# Editing an antibody against an Arthrobacter DUF427 protein

The starting design is an antibody Fv whose heavy chain (HC) and light chain (LC) sit across strands and loops of a DUF427 domain-containing protein from Arthrobacter. All structures and binding outcomes here are computed, not measured.

Target: MPKAVWNNQVIAESATTVLVEGNHYFPKDSVKEEFFRPSPTQTTCPWKGQAHYVTLEADGKQSVDAGWFYPQPKDAAQNIKDHYAFWRDVVVTD

Starting design: VH: QVQLVQSGAEVKKPGASVKVSCKASGYTFTSSDIHWVRQAPGQGLEWMGNIIPANGYTNYAEKFKNRVTMTRDTSISTAYMELSRLRSDDTAVYYCAREGSNGRFRYWGQGTLVTVSS VL: DIVMTQSPLSLPVTPGEPASISCRSSQNLPESPDKSPLEWYLQKPGQSPQLLIYKISNRASGVPDRFSGSGSGTDFTLKISRVEAEDVGVYYCFQSVGLTATFGQGTKVEIK

In silico complex, binder last:
């Protein structure tokens, strides 16, 4: 079962992730949003749309922009709407 | 466990079309993209395009845009690549590949030889 | 489309020697969280291609540590610290930063 681990804690786990460009996109209801903090960072993908980011925070530790999502994905990427993906010090396994 | 099994070799005449199938098993078919890559005899790999099985959206390499159609049938977990107006230089092995975690093309089909000859 | 240029195209090696393969892109391959900008594939004789390296420098599962990837921008390198007989085949670099993707021409590694 795909899961995301950060700071020795499982922050997302789901059997129904979507794999896009080698990344697991976790359904919103499978992530532990208590670790998420808002981030002003945004980037643009030509076919997925505007990515928004979250910073992970727990126990005085932070991982800036360690998660991303597309709140208004373009037509080809509607399957990852309301999904989160992770990078940096987040370990994502199958 | 993840398996991609392609249809068998085909021989075609110039001007015809070919449709290669790629049947997926061992995972949820709509959870990842299928890509098509070809290799002419003695030549390198050439990316042709991809399809998103969940919604049917495709992206094609410019070289193939006017002749290739990629489709899928989610009820039988099968992707298809159809190449029209075949010419002799379309003779190649055609591979399907599935996206995986930690890398784009972790899983490859066995390849399908398409021979175009008069 | 982004052109990927490999050098050399043919690389005869003696087992136990190091090998190095260069890959140059026609455009900068930016690193972003959602992309694996550069990957390396090996096609052994008679087999489908297999993934060796993703995201420039990460080894795929089961790939021996004698393989390493490096680089940034437009210049990338695959190194094999000590070539073994099982390493023969054609090595391809691969980029997929945009809507479409491109392989390099391949580098044939063979025992001399």
């Amino acid at each position: 079962m795909p899961k995301a681990v950060w700071n020795n804690q499982v922050i997302a786990e789901s059997a129904t992730t979507v794999l896009v460009e080698g990344n697991h996109y976790f359904p919103k209801d499978s992530v532990k949003e208590e670790f998420f903090r808002p981030s002003p960072t945004q980037t643009t993908c030509p076919w997925k749309g505007q990515a928004h980011y979250v910073t992970l925070e727990a126990d005085g530790k932070q991982s800036v922009d360690a998660g991303w999502f597309y709140p208004q994905p373009k037509d080809a990427a509607q399957n990852i709407k309301d999904h989160y993906a992770f990078w940096r010090d987040v370990v994502v396994t199958d | 466990q993840v398996q991609l099994v392609q249809s068998g070799a085909e021989v075609k005449k110039p001007g015809a079309s070919v449709k290669v199938s790629c049947k997926a098993s061992g995972y949820t078919f709509t959870s990842s993209d299928i890509h098509w890559v070809r290799q002419a005899p003695g030549q390198g790999l050439e990316w042709m395009g991809n399809i998103i099985p969940a919604n049917g959206y495709t992206n094609y390499a410019e070289k193939f845009k006017n002749r290739v159609t990629m489709t899928r049938d989610t009820s039988i977990s099968t992707a298809y690549m159809e190449l029209s107006r075949l010419r002799s230089d379309d003779t190649a092995v055609y591979y399907c590949a599935r996206e995986g975690s930690n890398g784009r093309f972790r899983y490859w089909g066995q390849g399908t030889l398409v021979t175009v000859s008069s | 489309d982004i052109v990927m240029t490999q050098s050399p195209l043919s690389l005869p090696v003696t087992p136990g020697e190091p090998a190095s393969i260069s890959c140059r892109s026609s455009q900068n391959l930016p690193e972003s969280p959602d992309k694996s900008p550069l990957e390396w594939y090996l096609q052994k004789p008679g087999q489908s291609p297999q993934l060796l390296i993703y995201k420039i420098s990460n080894r795929a599962s089961g790939v021996p540590d004698r393989f390493s990837g490096s680089g940034s921008g437009t210049d990338f390198t695959l190194k094999i610290s000590r070539v073994e007989a099982e390493d023969v085949g054609v090595y391809y670099c691969f980029q997929s930063v945009g809507l479409t993707a491109t392989f390099g021409q391949g580098t044939k590694v063979e025992i001399k």

Numbering is sequential along each chain, and residues without HC or LC belong to the target.

HC Ser31 and Ser32 lie against Leu19, while CDR-H2 meets Trp47, Asp75 and Ala76. CDR-H3 hydrogen-bonds to the Glu21–Gly22 backbone. LC Pro33 rests on Tyr53, Trp68 and Trp87, and two salt bridges join LC Asp34 to Lys48 and LC Lys35 to Glu21.

## HC Ser32 to Thr, Asn55 to Phe

Following these edits, the target is predicted to be bound less well than by the starting design. HC Thr32 adds a hydrogen bond to the Leu19 backbone. HC Phe55 cannot make asparagine's bond to the Ala76 backbone and leans on Gln78 and Asn79 instead, possibly a poor trade.

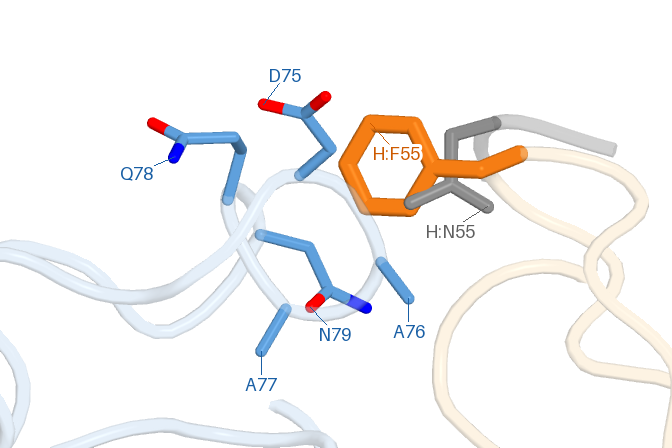
HC Asn55 to Phe beside Ala76, Gln78 and Asn79, with the old side chain gray, the new orange and the target blue. Only one of the repeated predictions is pictured each time, with dashes for its possible hydrogen bonds; the text counts only contacts that most of the models share.

## HC Ala54 to Ile, Glu99 to Ile; LC Pro33 to Met, Asp34 to Asn

This variant is expected to lose much of its affinity, and it has no reliable pose. Isoleucine cannot reproduce HC Glu99's hydrogen bonds, and asparagine lacks the charge LC Asp34 offers Lys48. Either loss could matter.

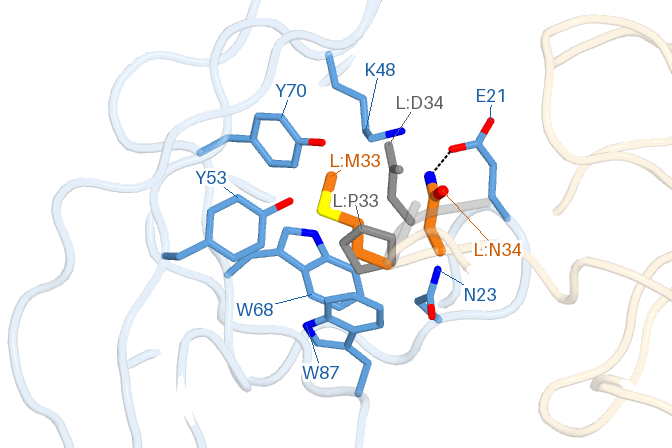
LC Asp34 to Asn and Pro33 to Met near Lys48, Tyr53 and Trp68.

## HC Ser31 to Leu

Set against the running best, this variant is a stronger predicted binder. HC Leu31 keeps the backbone hydrogen bond to Leu19 and adds packing on Thr16, probably covering surface that serine cannot reach. The edit carries forward.

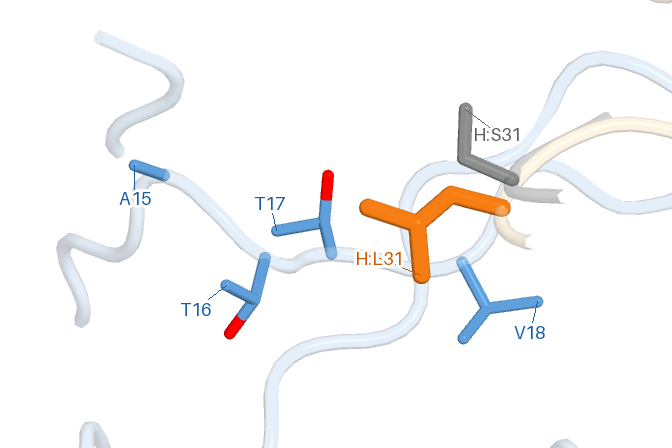
HC Ser31 to Leu beside Thr16 and Val18.

## HC Leu31 to Phe

With phenylalanine here, modelled binding is weaker than the running best's. The ring keeps the earlier contacts and also reaches Val18, so the contacts don't explain the drop.

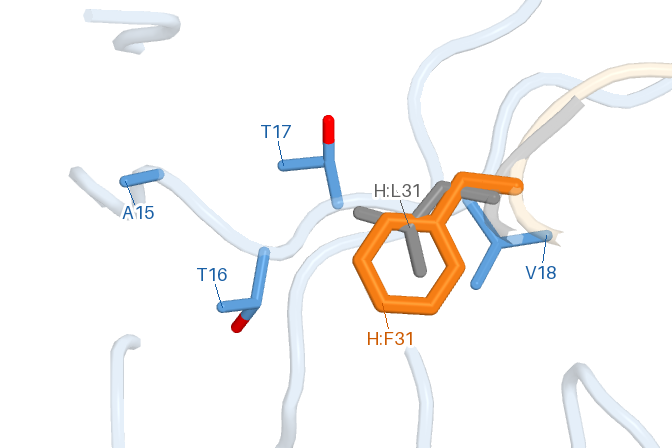
HC Leu31 to Phe beside Thr16 and Val18.

## HC Arg104 to Gly; LC Ser36 to Asp

Predicted affinity falls sharply, and the complex cannot be placed with confidence. Glycine removes HC Arg104's packing on Glu21, while LC Asp36 adds negative charge at a position that grazed it. Both plausibly make this acidic residue harder to accommodate.

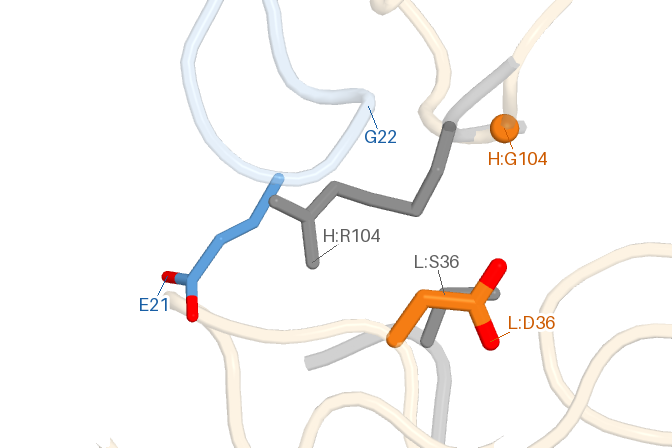
HC Arg104 to Gly and LC Ser36 to Asp near Glu21 and Gly22, overlaid on the earlier pose.

## HC Asn55 to Gly; LC Pro33 to Val, Lys35 to Ser, Leu99 to Phe

This variant is a weaker predicted binder than the running best. LC Val33 keeps the aromatic contacts, and LC Phe99 adds Pro46 to its Trp47 contact. HC Gly55 gives up an already faint contact, while LC Ser35 loses the Glu21 salt bridge, perhaps the greater cost.

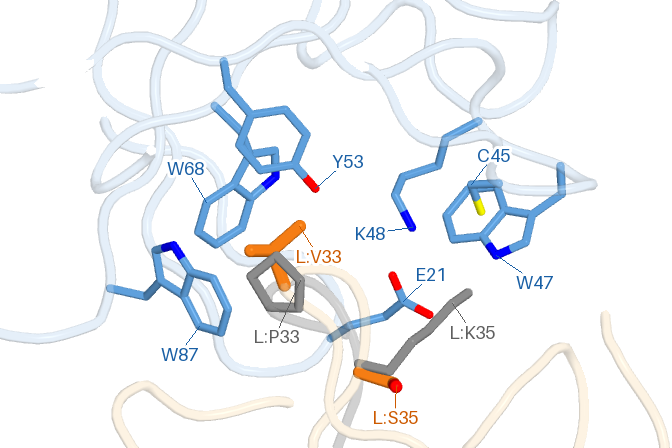
LC Pro33 to Val and Lys35 to Ser near Glu21, Tyr53 and Trp68.

## HC Glu99 to Gln, Arg104 to Phe

After these edits, the target is expected to be bound far less well, and the pose is uncertain. Both remove a charge beside Glu21. Glutamine can still hydrogen-bond, but that capacity is not enough in this pairing.

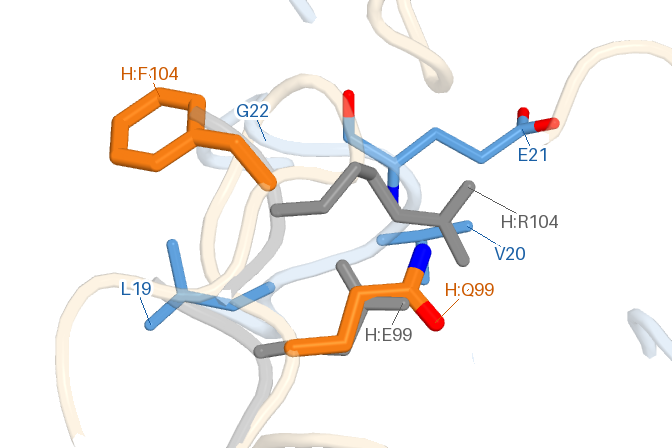
HC Glu99 to Gln and Arg104 to Phe near Glu21 and Gly22, overlaid on the earlier pose.

## HC Ser32 to Phe, Asn55 to Leu; LC Lys35 to Gln, Ser36 to Val

The variant suffers a large loss of computed affinity, and no dependable pose emerges. HC Phe32 may crowd Leu19, and neutral LC Gln35 cannot form a salt bridge with Glu21.

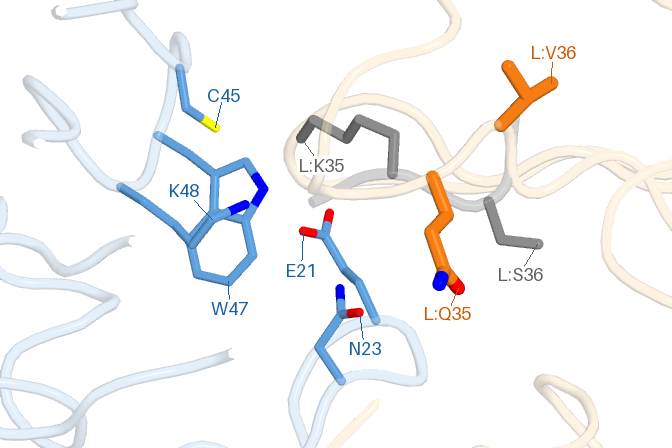
LC Lys35 to Gln and Ser36 to Val near Glu21 and Lys48.

## HC Asp33 to Ala, Ile52 to Gln

This pair gives a stronger predicted binder and becomes the running best. HC Ile52 had come to only brush Ala76 and Asn79, whereas glutamine hydrogen-bonds to both. HC Ala33 removes a charge near hydrophobic Leu19, which may also help, and HC Leu31 picks up Thr17.

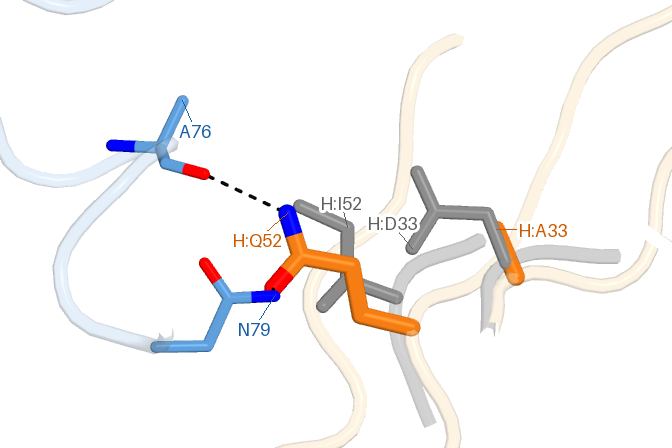
HC Ile52 to Gln and Asp33 to Ala, shown with Ala76 and Asn79.

## HC Ser32 to Thr, Gln52 to Ile, Ser101 to Thr, Gly103 to Val

Following these edits, modelled binding improves, and all four carry forward. HC Thr32 hydrogen-bonds to the Leu19 backbone. HC Thr101 still packs on His24 and bonds to it in place of Asp94, while HC Val103 merely skims Gly22.

HC Ile52 trades glutamine's bonds for packing on Trp47, HC Asn55 regains its Ala76 bond, and HC Leu31 leaves Thr17. No single edit can claim the gain.

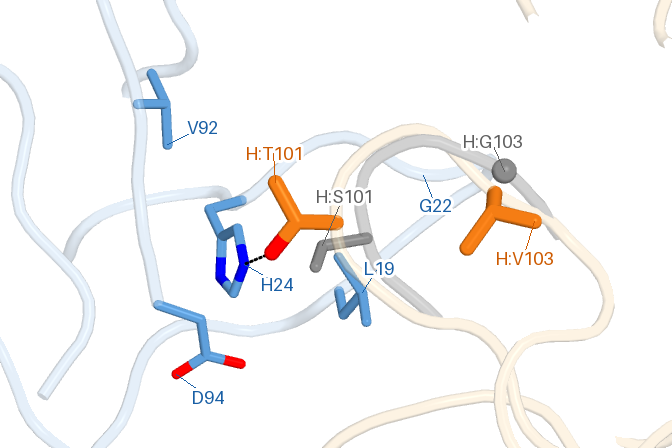
HC Ser101 to Thr and Gly103 to Val near Gly22, His24 and Asp94.

## LC Lys35 to Arg, Ser36 to Asn

This variant is predicted to lose a great deal of affinity. LC Arg35 keeps the positive charge but loses the salt bridge, only grazing Glu21 and its surroundings. LC Asn36 makes little contact, and HC Ile52 slips off Trp47. Side-chain shape may matter here as well as charge.

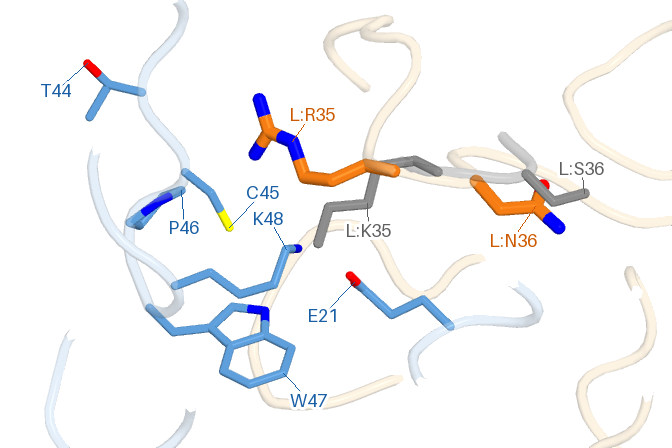
LC Lys35 to Arg and Ser36 to Asn near Glu21, Pro46 and Lys48.

## LC Pro33 to Ser, Ala101 to Leu

Against the running best, this is a stronger computed binder, and both edits stay. LC Ser33 keeps the aromatic packing and adds a hydrogen bond to Tyr53, a plausible source of the gain. LC Leu101 has no lasting target contact but could act indirectly. HC Leu31 shifts from Thr16 to Leu19, which HC Glu99 stops packing against.

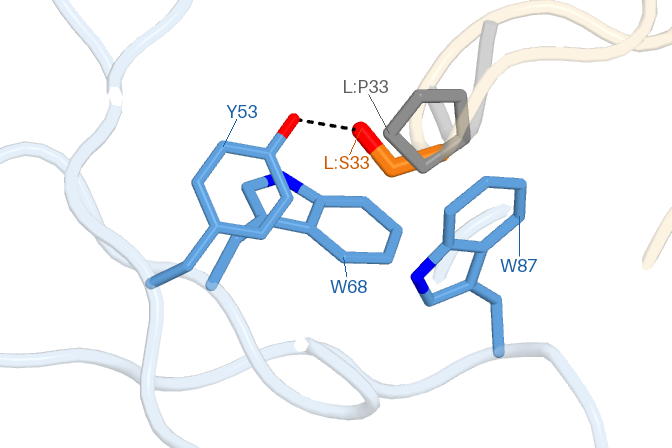
LC Pro33 to Ser among Tyr53, Trp68 and Trp87.

## LC Ser33 to Pro, Lys35 to Gln

With these edits, the target is predicted to be held more weakly. LC Pro33 gains a backbone bond to Asn23 but drops the Tyr53 bond. LC Gln35 loses the salt bridge, and LC Asp34 stops packing on Lys48 and Trp68, suggesting a looser loop.

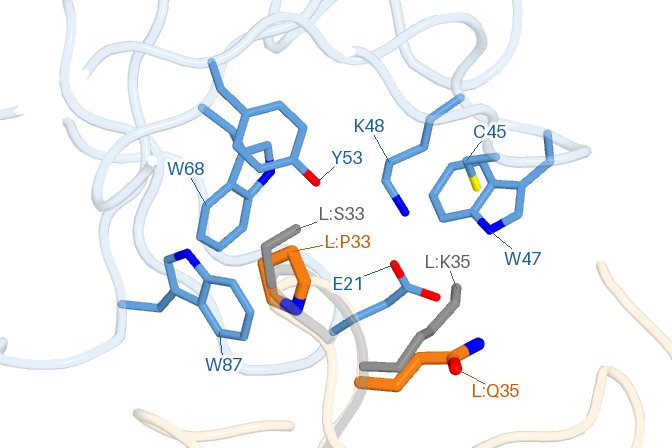
LC Ser33 to Pro and Lys35 to Gln near Glu21, Lys48 and Tyr53.

## HC Thr101 to Ser

This variant loses predicted affinity. Serine keeps the hydrogen bond to His24 but no longer packs on it, so threonine's methyl group appears useful.

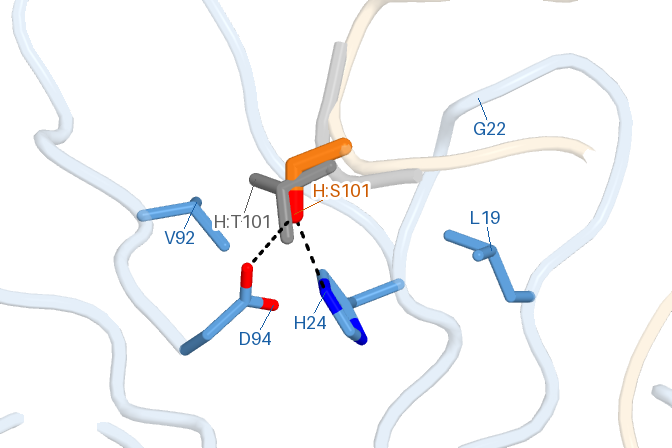
HC Thr101 to Ser near His24 and Asp94.

## HC Leu31 to Arg, Val103 to Gly; LC Ser33 to Pro, Ser36 to Asn

Set against the running best, this is a far weaker modelled binder. HC Arg31 swaps hydrophobic packing on Val18 and Leu19 for hydrogen bonds to Thr17, and LC Pro33 loses the Tyr53 bond. Neither HC Gly103 nor LC Asn36 holds a target contact. The cost may be shared among the edits.

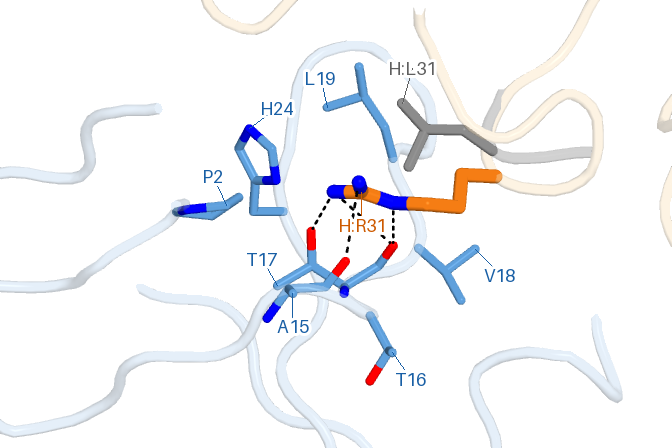
HC Leu31 to Arg beside Thr17, Val18 and Leu19.

## The final design

The best design overall carries HC Leu31, Thr32, Ala33, Thr101 and Val103, with LC Ser33 and Leu101. It is predicted to bind far better than the start, with a confidently modelled interface.

Final design: VH: QVQLVQSGAEVKKPGASVKVSCKASGYTFTLTAIHWVRQAPGQGLEWMGNIIPANGYTNYAEKFKNRVTMTRDTSISTAYMELSRLRSDDTAVYYCAREGTNVRFRYWGQGTLVTVSS VL: DIVMTQSPLSLPVTPGEPASISCRSSQNLPESSDKSPLEWYLQKPGQSPQLLIYKISNRASGVPDRFSGSGSGTDFTLKISRVEAEDVGVYYCFQSVGLTLTFGQGTKVEIK

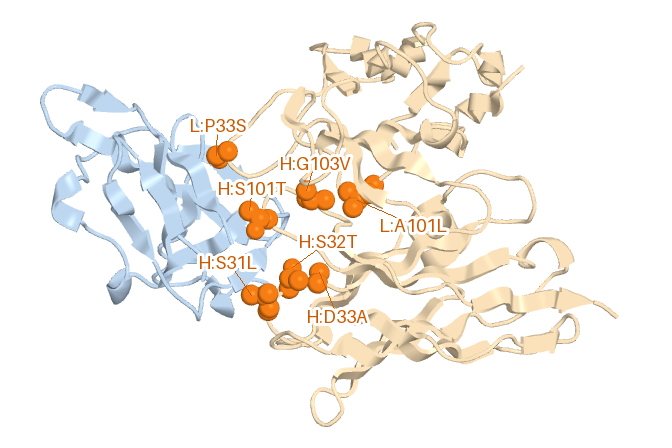
The final complex, target pale blue and binder pale orange, with changed side chains as orange spheres.

## What this target wants

Along the Leu19 strand, the predictions favor a medium-sized aliphatic side chain at HC 31, where leucine beats serine and phenylalanine. At HC 101, threonine beats serine, both bonding to and packing on His24.

Evidence from combined edits supports small hydroxyl side chains at HC 32, facing the Leu19 backbone, and LC 33, facing Tyr53. It also favors keeping HC Asn55 by Ala76, while HC Ile52 supplies hydrophobic contact with Trp47.

Around Glu21, Gly22 and Lys48, the predictions favor preserving HC Glu99, HC Arg104, LC Asp34 and LC Lys35. Every variant replacing one fares worse, though none does so alone. Avoid stripping these charges, and don't assume that arginine can stand in for lysine.